Substitutions in an antibody Fv designed against ManR

The target is the PTS EIIA type-2 domain of the Bacillus subtilis transcriptional regulator ManR.

Target sequence (residues cited without a prefix): NNTTPFLVFLQQEAEHRYKLIEQLATALFEKGYVDKDYAVHAVMREKMSATNIGSGIAIPHANAKFIKQSAIAIATLKEPLEWGNEKVSLVFMLAVKHEDQTMTKQLFSELSYLSEQPAFVQKLTKETNVMTFLSHLDY

Starting Fv (heavy chain H: and light chain L:, each numbered sequentially): VH: QVQLVQSGAEVKKPGASVKVSCKAFGYTFTDYFIHWVRQAPGQGLEWVGWIYPENGVTNYAQKFQGRVTMTRDTSISTAYMELSRLRSDDTAVYYCARLEYDGDDPKGFGYWGQGTMVTVSS VL: DIQMTQSPSSVSASVGDRVTIACRASQSVFFKLNWYQQRPGKAPQLLIYAAKKLDSGVPSRFSGSGSGTDFTLTINSLQPEDFATYYCQQTISDTLTFGGGTKLEIK

Backbone model:
């Protein structure tokens, strides 16, 4: 059971990881899930320590104090982006409040599994239909 | 050549505030994150937060949110950490440290200040 | 916050010994794990970043392994200068956390 909103952006193009992070954070802000400062903090957080986790996945985020409601923005990329000395094509922007600690542990367990499944991630990044894409994650 | 020099030891009463300085030498101050880490006597390391001097953006550990303020003065290449409403368990050595990079990838804290002992006692 | 648990809290060993130090995270930190060395009376120094990468100038007798939640620092053929306290640190969260430390003492 997941009441957390997902924003899904398939087959995106971006010049670099910081621009993509800004775009995803802005989308979350426009939906009211984060405050206006989340974007700059997410970019700075990425500069402080890269969030690539393996298999072409990154999990950009910022301090929970900027989060009004927990939400996740997901992007796949037409072409992989440089990210912490790796190439990334699947991005989960995690805007998850501290009080959702059990959800956070479960989410990181799922991400740990995906980070060891490069073929599966490659399949996900080719998907162009949002409902089909999400059906793979709900599996 | 890279060096971080911190202000001297402080003795404070509970309820007071302390402001520790960290002056940077030998590099472009605005290009690197400054982190603050404290260590109570005989205890382990505890991360307090970071500041990026170019734009002044900060991020703090949850435990210190609302009590810590990190600032900088780029004209004198100095970072500051101010901790308010002090209590006895804030007694610690406070370090500033510079975040290092491996290419575009951050790696860890490679240059540390000498530490500033802050003692909180009644 | 992600809790980092180190074991043992202390270990006694002789020059020339091989020592392993464990670090466990309360949730996956993937490979975003650093190790620091702190000699008595000194500031910490970075040893290993990204779980396995040695910082510049660190002797090859130090190595890191692991991913996810379980990590190990190994020191082969201990030297007198290796008697220090060692800390792990996760770097995946927006808020960084250290382990409690492992003190390595001469036997």
């Amino acid at each position: 059971n997941n009441t957390t909103p997902f924003l899904v952006f398939l087959q995106q193009e971006a010049e670099h990881r910081y621009k993509l992070i800004e775009q995803l954070a802005t989308a979350l802000f426009e939906k009211g899930y984060v405050d206006k400062d989340y974007a700059v903090h997410a970019v700075m957080r990425e500069k402080m320590s890269a969030t690539n986790i393996g298999s072409g996945i990154a999990i950009p985020h910022a301090n929970a104090k900027f989060i009004k409601q927990s939400a996740i923005a997901i992007a796949t990329l037409k072409e992989p982006l440089e990210w912490g000395n790796e190439k990334v094509s699947l991005v989960f922007m995690l805007a998850v409040k501290h009080e959702d600690q059990t959800m956070t542990k479960q989410l990181f367990s799922e991400l740990s599994y995906l980070s060891e499944q490069p073929a599966f991630v490659q399949k996900l990044t080719k998907e162009t239909n949002v409902m089909t894409f999400l059906s793979h994650l709900d599996y | 050549q890279v060096q971080l020099v911190q202000s001297g030891a402080e003795v404070k009463k509970p309820g007071a505030s302390v402001k520790v300085s960290c002056k940077a030498f030998g590099y472009t101050f605005t290009d690197y994150f400054i982190h603050w880490v404290r260590q109570a006597p005989g205890q382990g390391l505890e991360w307090v937060g970071w500041i990026y001097p170019e734009n002044g953006v900060t991020n703090y550990a949850q435990k210190f949110q609302g009590r810590v303020t990190m600032t900088r003065d780029t004209s004198i290449s100095t970072a500051y950490m101010e901790l308010s409403r002090l209590r006895s368990d804030d007694t610690a050595v406070y370090y500033c440290a510079r975040l290092e990079y491996d290419g575009d990838d951050p790696k860890g804290f490679g240059y540390w200040g000498q530490g500033t002992m802050v003692t909180v006692s009644s | 916050d992600i809790q980092m648990t180190q074991s043992p809290s202390s270990v006694s060993a002789s020059v020339g010994d091989r020592v392993t130090i464990a670090c466990r995270a309360s949730q996956s930190v993937f490979f975003k794990l650093n190790w620091y060395q702190q000699r008595p009376g000194k500031a910490p120094q970075l040893l290993i970043y990204a779980a396995k990468k040695l910082d510049s100038g660190v002797p090859s007798r130090f190595s890191g392994s692991g991913s996810g939640t379980d990590f190990t620092l190994t020191i082969n053929s201990l030297q007198p200068e290796d008697f220090a306290t060692y800390y792990c640190q996760q770097t995946i969260s927006d808020t960084l956390t250290f382990g409690g430390g492992t003190k390595l003492e001469i036997k």

All structures and outcomes below are computational predictions, and none has been confirmed by experiment.

Variant 1. L:S28W/L:K32L replaces two CDR-L1 residues: a serine that grazes F108 and S112, and a lysine that hydrogen-bonds to the N52 side chain and the A50 and N52 backbone. The variant ranks worse than the starting design, which remains the incumbent. Tryptophan rests against F108 and S112, but leucine only brushes A50 and N52. Losing the bonds to this target loop probably outweighs the added packing.

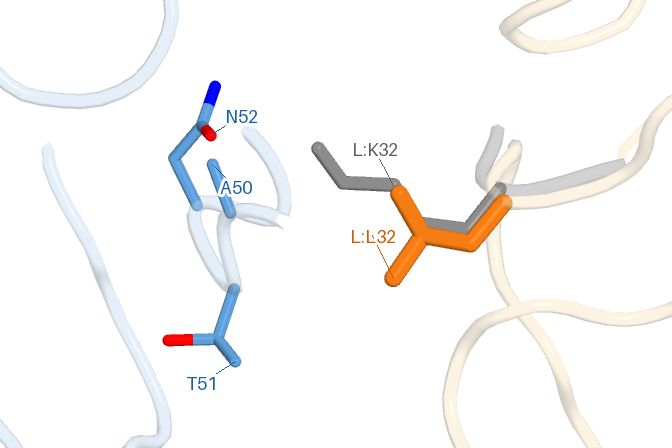
L:K32L beside A50, T51 and N52, with the old side chain in gray, the new one in orange and target residues in blue. Throughout, dashed lines are the polar contacts of just the one model drawn; a bond that most other predictions lack is treated as absent in the text.

Variant 2. H:Y101Q/H:D104Q alters CDR-H3, where the tyrosine bonds to the K47 backbone and the aspartate scarcely reaches R17 and N85. The result is a better predicted binder and becomes the incumbent. H:Q101 gives up the K47 bond, while H:Q104 hydrogen-bonds to R17, lies against G84 and bonds to N85 through its own backbone. These contacts suggest that position 104 supplies the gain, although neither swap is tested alone.

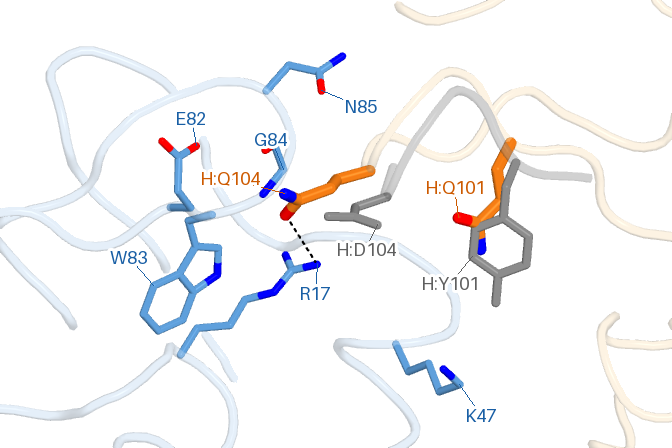
H:Y101Q/H:D104Q with target residues R17, K47, G84 and N85.

Variant 3. H:D105M/L:F31Y/L:K32Q changes an aspartate bonded to N85, a phenylalanine resting on N52 and I53, and the lysine that holds A50 and N52. It ranks worse and is dropped. Methionine touches N85 without hydrogen bonds, tyrosine finds no stable contact, and glutamine bonds to S49 and the A50 backbone but not N52. As in variant 1, a looser hold on N52 is a plausible cause.

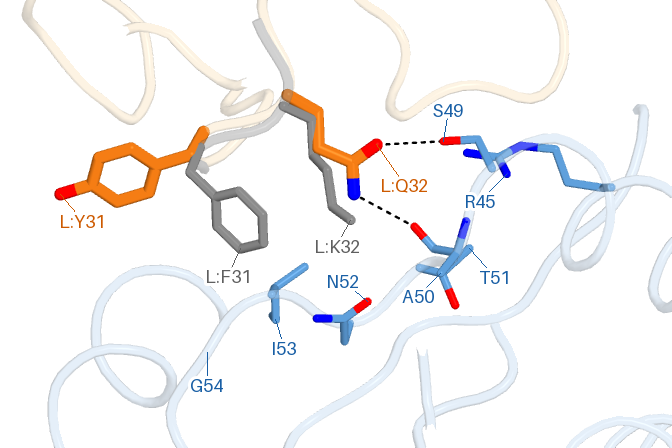
L:F31Y/L:K32Q near S49, A50, N52 and I53.

Variant 4. H:V57L/L:F30Q exchanges a CDR-H2 valine that contacts H41 and M44, and a CDR-L1 phenylalanine nestled among I53, I59, F108, L111 and S112. This is a far poorer predicted binder, so the incumbent stands. Leucine shifts to V40, and glutamine retains only I53 and S112. A polar amide is probably a poor substitute for an aromatic ring in this largely hydrophobic patch, though the leucine may contribute.

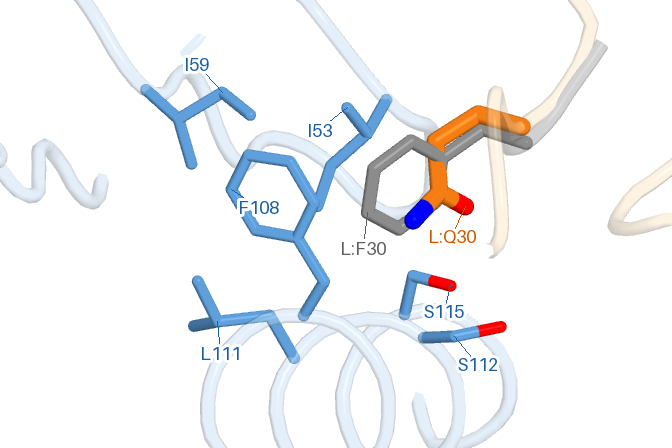
L:F30Q amid I53, I59, F108, L111 and S112.

Variant 5. H:F109L/L:I92L/L:D94E combines a CDR-H3 position lacking stable target contact with two in CDR-L3. L:I92 touches I59, and its backbone bonds to R45 and H61; L:D94 lies along H61, A62 and N63, bonding to H61 through its backbone and also to N63. The combination ranks worse and is not kept. L:L92 preserves the backbone bonds but trades I59 for F108, while L:E94 loses both hydrogen bonds. Glutamate may be too long to reproduce the aspartate's geometry, despite its identical charge.

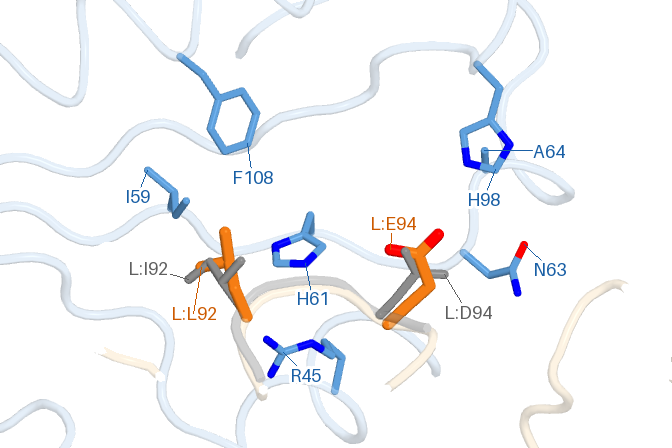
L:I92L/L:D94E with R45, I59, H61, N63 and F108.

Variant 6. H:V57I/H:Q104Y/L:K32L replaces the valine on H41 and M44, the glutamine engaging R17, G84 and N85, and the lysine bonded to A50 and N52. A poorer predicted binder results, leaving the incumbent in place. Isoleucine keeps the valine's contacts, but tyrosine retains only G84 and leucine makes none of the lysine's bonds. The polar losses at these last two sites are the likely cost.

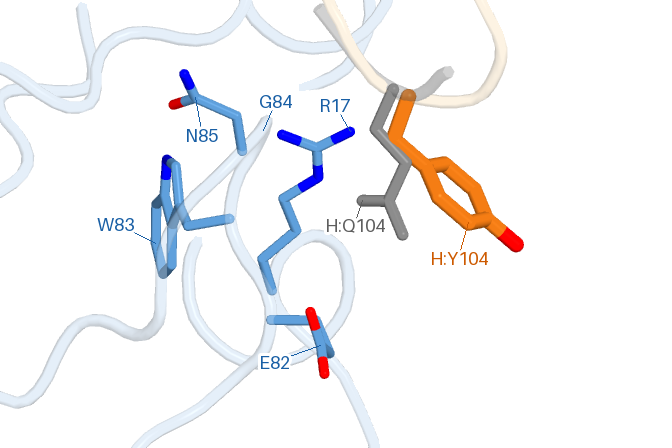
H:Q104Y beside R17, G84 and N85.

Variant 7. L:T91I changes a CDR-L3 threonine whose backbone bonds to R45 and S49. This single swap ranks better and is carried forward. Isoleucine keeps both bonds, which do not require the threonine hydroxyl, and adds packing against S49. The larger side chain, also beta-branched, appears to fill spare room without disturbing the loop.

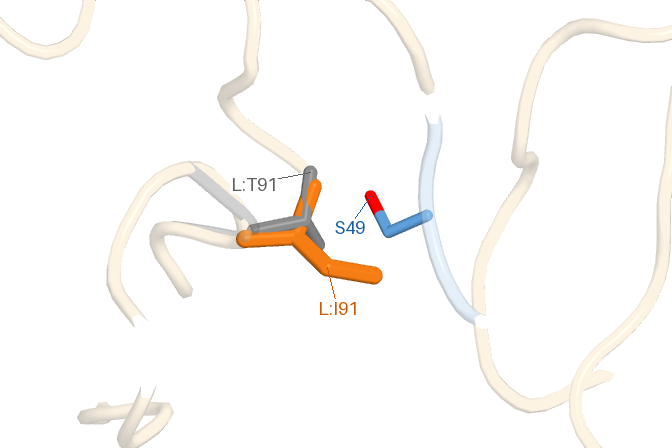
L:T91I next to S49.

Variant 8. H:V57I/H:Q104N/H:P106A alters the valine on H41 and M44, the glutamine now contacting G84 and N85, and a CDR-H3 proline against S49. The variant ranks slightly better and becomes the incumbent. Isoleucine keeps only M44, alanine keeps S49, and asparagine holds G84 and N85 while its backbone bonds to R17. Neighboring H:D105 moves from N85 to A50. A modest resettling of CDR-H3 could explain the gain, but no single swap can be credited.

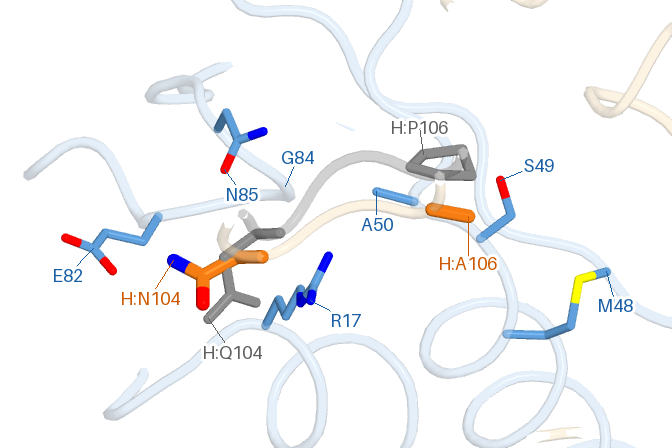
H:Q104N/H:P106A with R17, S49, A50, G84 and N85.

Variant 9. H:H35F/L:I92E replaces a CDR-H1 histidine against M48 and the isoleucine against I59. It ranks far worse and is discarded. Phenylalanine still meets M48, while glutamate leaves I59, forming a salt bridge with R45 and a hydrogen bond to H61. The new bonds may not repay the cost of burying a charge and losing nonpolar packing, although the bulkier ring at H:35 could also be responsible.

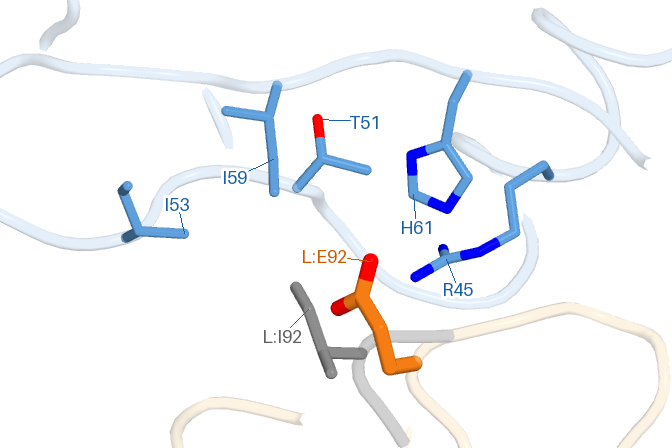
L:I92E among R45, I53, I59 and H61.

Variant 10. H:Y52W/L:F30L/L:D94H changes a CDR-H2 tyrosine on M44 and K47, the phenylalanine in the hydrophobic patch, and the aspartate bonded to H61 and N63. The incumbent stays, as this is a far poorer predicted binder. Tryptophan preserves the tyrosine's contacts, but leucine reaches only I53 and S112, and histidine touches A62 and N63 without the hydrogen bonds. Together with variant 4, this suggests that L:30 needs a ring's breadth as well as hydrophobicity, though the losses at L:94 may share the blame.

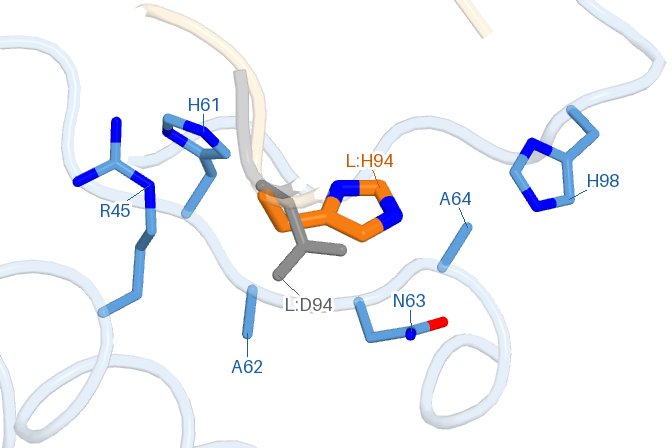
L:D94H alongside H61, A62 and N63.

Variant 11. H:L99D swaps a CDR-H3 leucine that lies against M48. The variant ranks about the same and is not adopted. Aspartate hardly reaches M48, while H:N104 gains a bond to E82 and H:D105 shifts from A50 to G84 and N85. Either the leucine's contact matters little or the loop's adjustment offsets its loss.

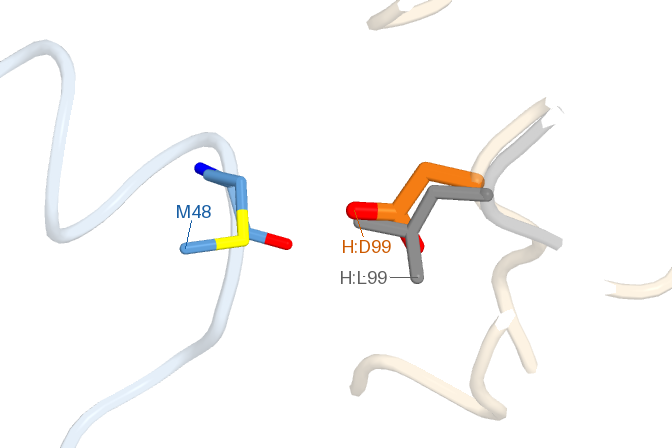
H:L99D next to M48.

Variant 12. L:Q27M/L:S93Y replaces a CDR-L1 glutamine against F108 and a CDR-L3 serine whose backbone bonds to R45. Predicted binding is essentially unchanged, and the incumbent is retained. Methionine moves to T104, while tyrosine keeps the R45 bond and meets F108, which L:F30 no longer contacts. The variant seems to redistribute packing around F108 with no net benefit.

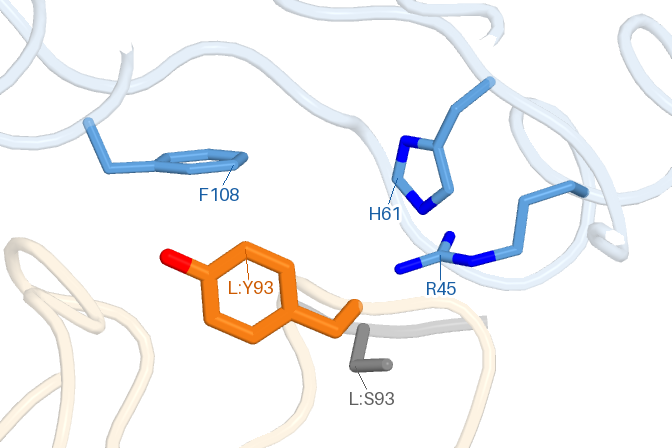
L:S93Y with R45, H61 and F108.

Variant 13. H:I57L/L:D94L exchanges the isoleucine on M44 and the aspartate bonded to H61 and N63. The pair ranks worse and is set aside. H:L57 keeps M44, and L:L94 lies against R45, H61, A62 and N63 but forms no hydrogen bonds. Nonpolar contact apparently cannot replace those bonds, consistent with variants 5 and 10, although each includes other swaps.

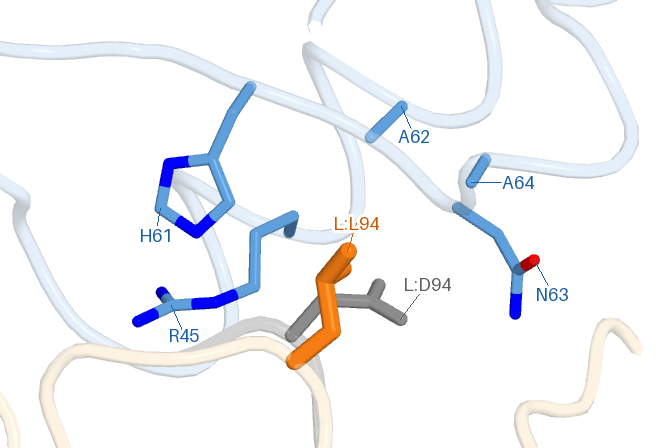
L:D94L beside R45, H61, A62 and N63.

Variant 14. H:D105T changes the CDR-H3 aspartate that touches A50 and bonds to its backbone. It ranks level with the incumbent, which stays. Threonine reproduces both contacts, suggesting that a small polar residue suffices here and the negative charge is dispensable.

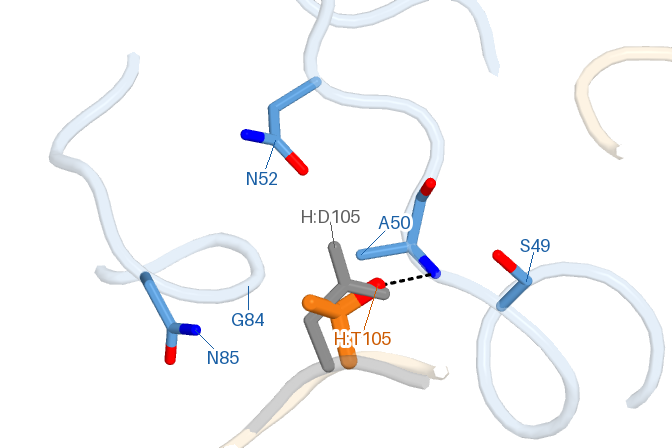
H:D105T near S49, A50, N52 and N85.

Variant 15. L:F31W/L:S93Y replaces the phenylalanine on N52 and I53 and the serine whose backbone bonds to R45. The variant is neither a clearly better nor a clearly poorer predicted binder, and is not carried forward. Tryptophan extends the contacts to G54 and E86, and tyrosine reaches F108, but L:F30 loses F108, L111 and S112. As in variant 12, the tyrosine may compete with L:F30 for the same surface, canceling any gain.

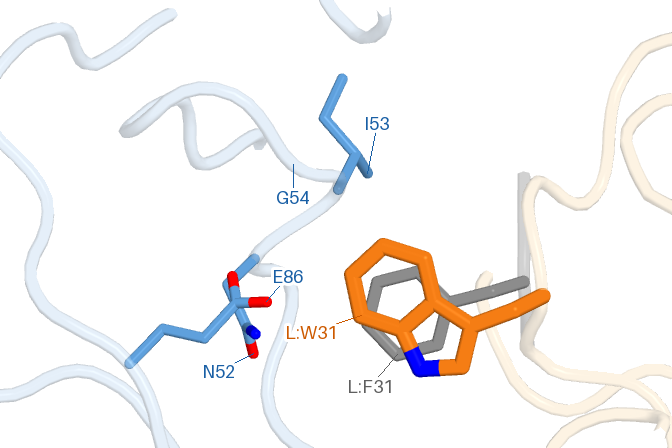
L:F31W with N52, I53, G54 and E86.

The best design overall is variant 8, which also inherits swaps from variants 2 and 7. It differs from the starting Fv by H:V57I/H:Y101Q/H:D104N/H:P106A/L:T91I and is a far better predicted binder, with a confidently modeled interface.

Final sequence: VH: QVQLVQSGAEVKKPGASVKVSCKAFGYTFTDYFIHWVRQAPGQGLEWVGWIYPENGITNYAQKFQGRVTMTRDTSISTAYMELSRLRSDDTAVYYCARLEQDGNDAKGFGYWGQGTMVTVSS VL: DIQMTQSPSSVSASVGDRVTIACRASQSVFFKLNWYQQRPGKAPQLLIYAAKKLDSGVPSRFSGSGSGTDFTLTINSLQPEDFATYYCQQIISDTLTFGGGTKLEIK

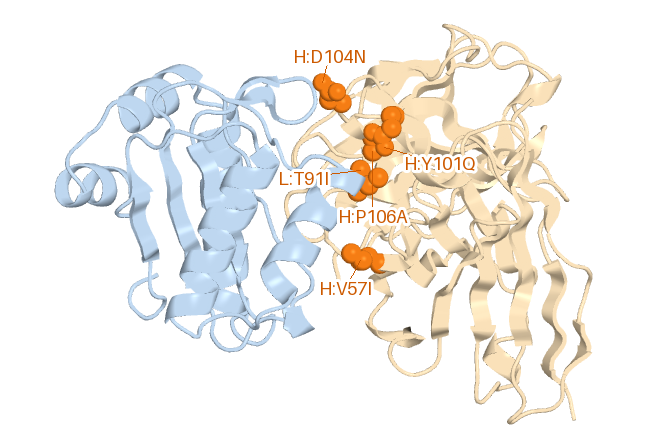
The whole final complex, with the target in pale blue, the Fv in pale orange and side chains that differ from the start as orange spheres.

The predictions favor a light chain that combines hydrophobic packing with closely fitted hydrogen bonds. This means phenylalanine at L:30 for the patch around I53, F108 and L111, lysine at L:32 for A50 and N52, isoleucine at L:92 against I59, and a short aspartate at L:94 for N63, with the CDR-L3 backbone bonded to R45 and H61. These preferences are inferred from combined swaps. The only improvement traced to a single swap is isoleucine at L:91, against S49.

On the heavy chain, the favored design covers M44, K47 and M48 with the rings of H:F33, H:H35, H:W50 and H:Y52, and places a neutral amide at H:104 near R17, G84 and N85. Other CDR-H3 positions appear more permissive: H:99 tolerates aspartate, H:105 threonine and H:106 alanine. The predictions argue against removing the L:30 ring, sacrificing the hydrogen bonds at L:32 or L:94, or placing an acidic residue at L:92. Extra aromatic bulk at L:31 and L:93 brings no predicted advantage when L:F30 loses contacts in exchange.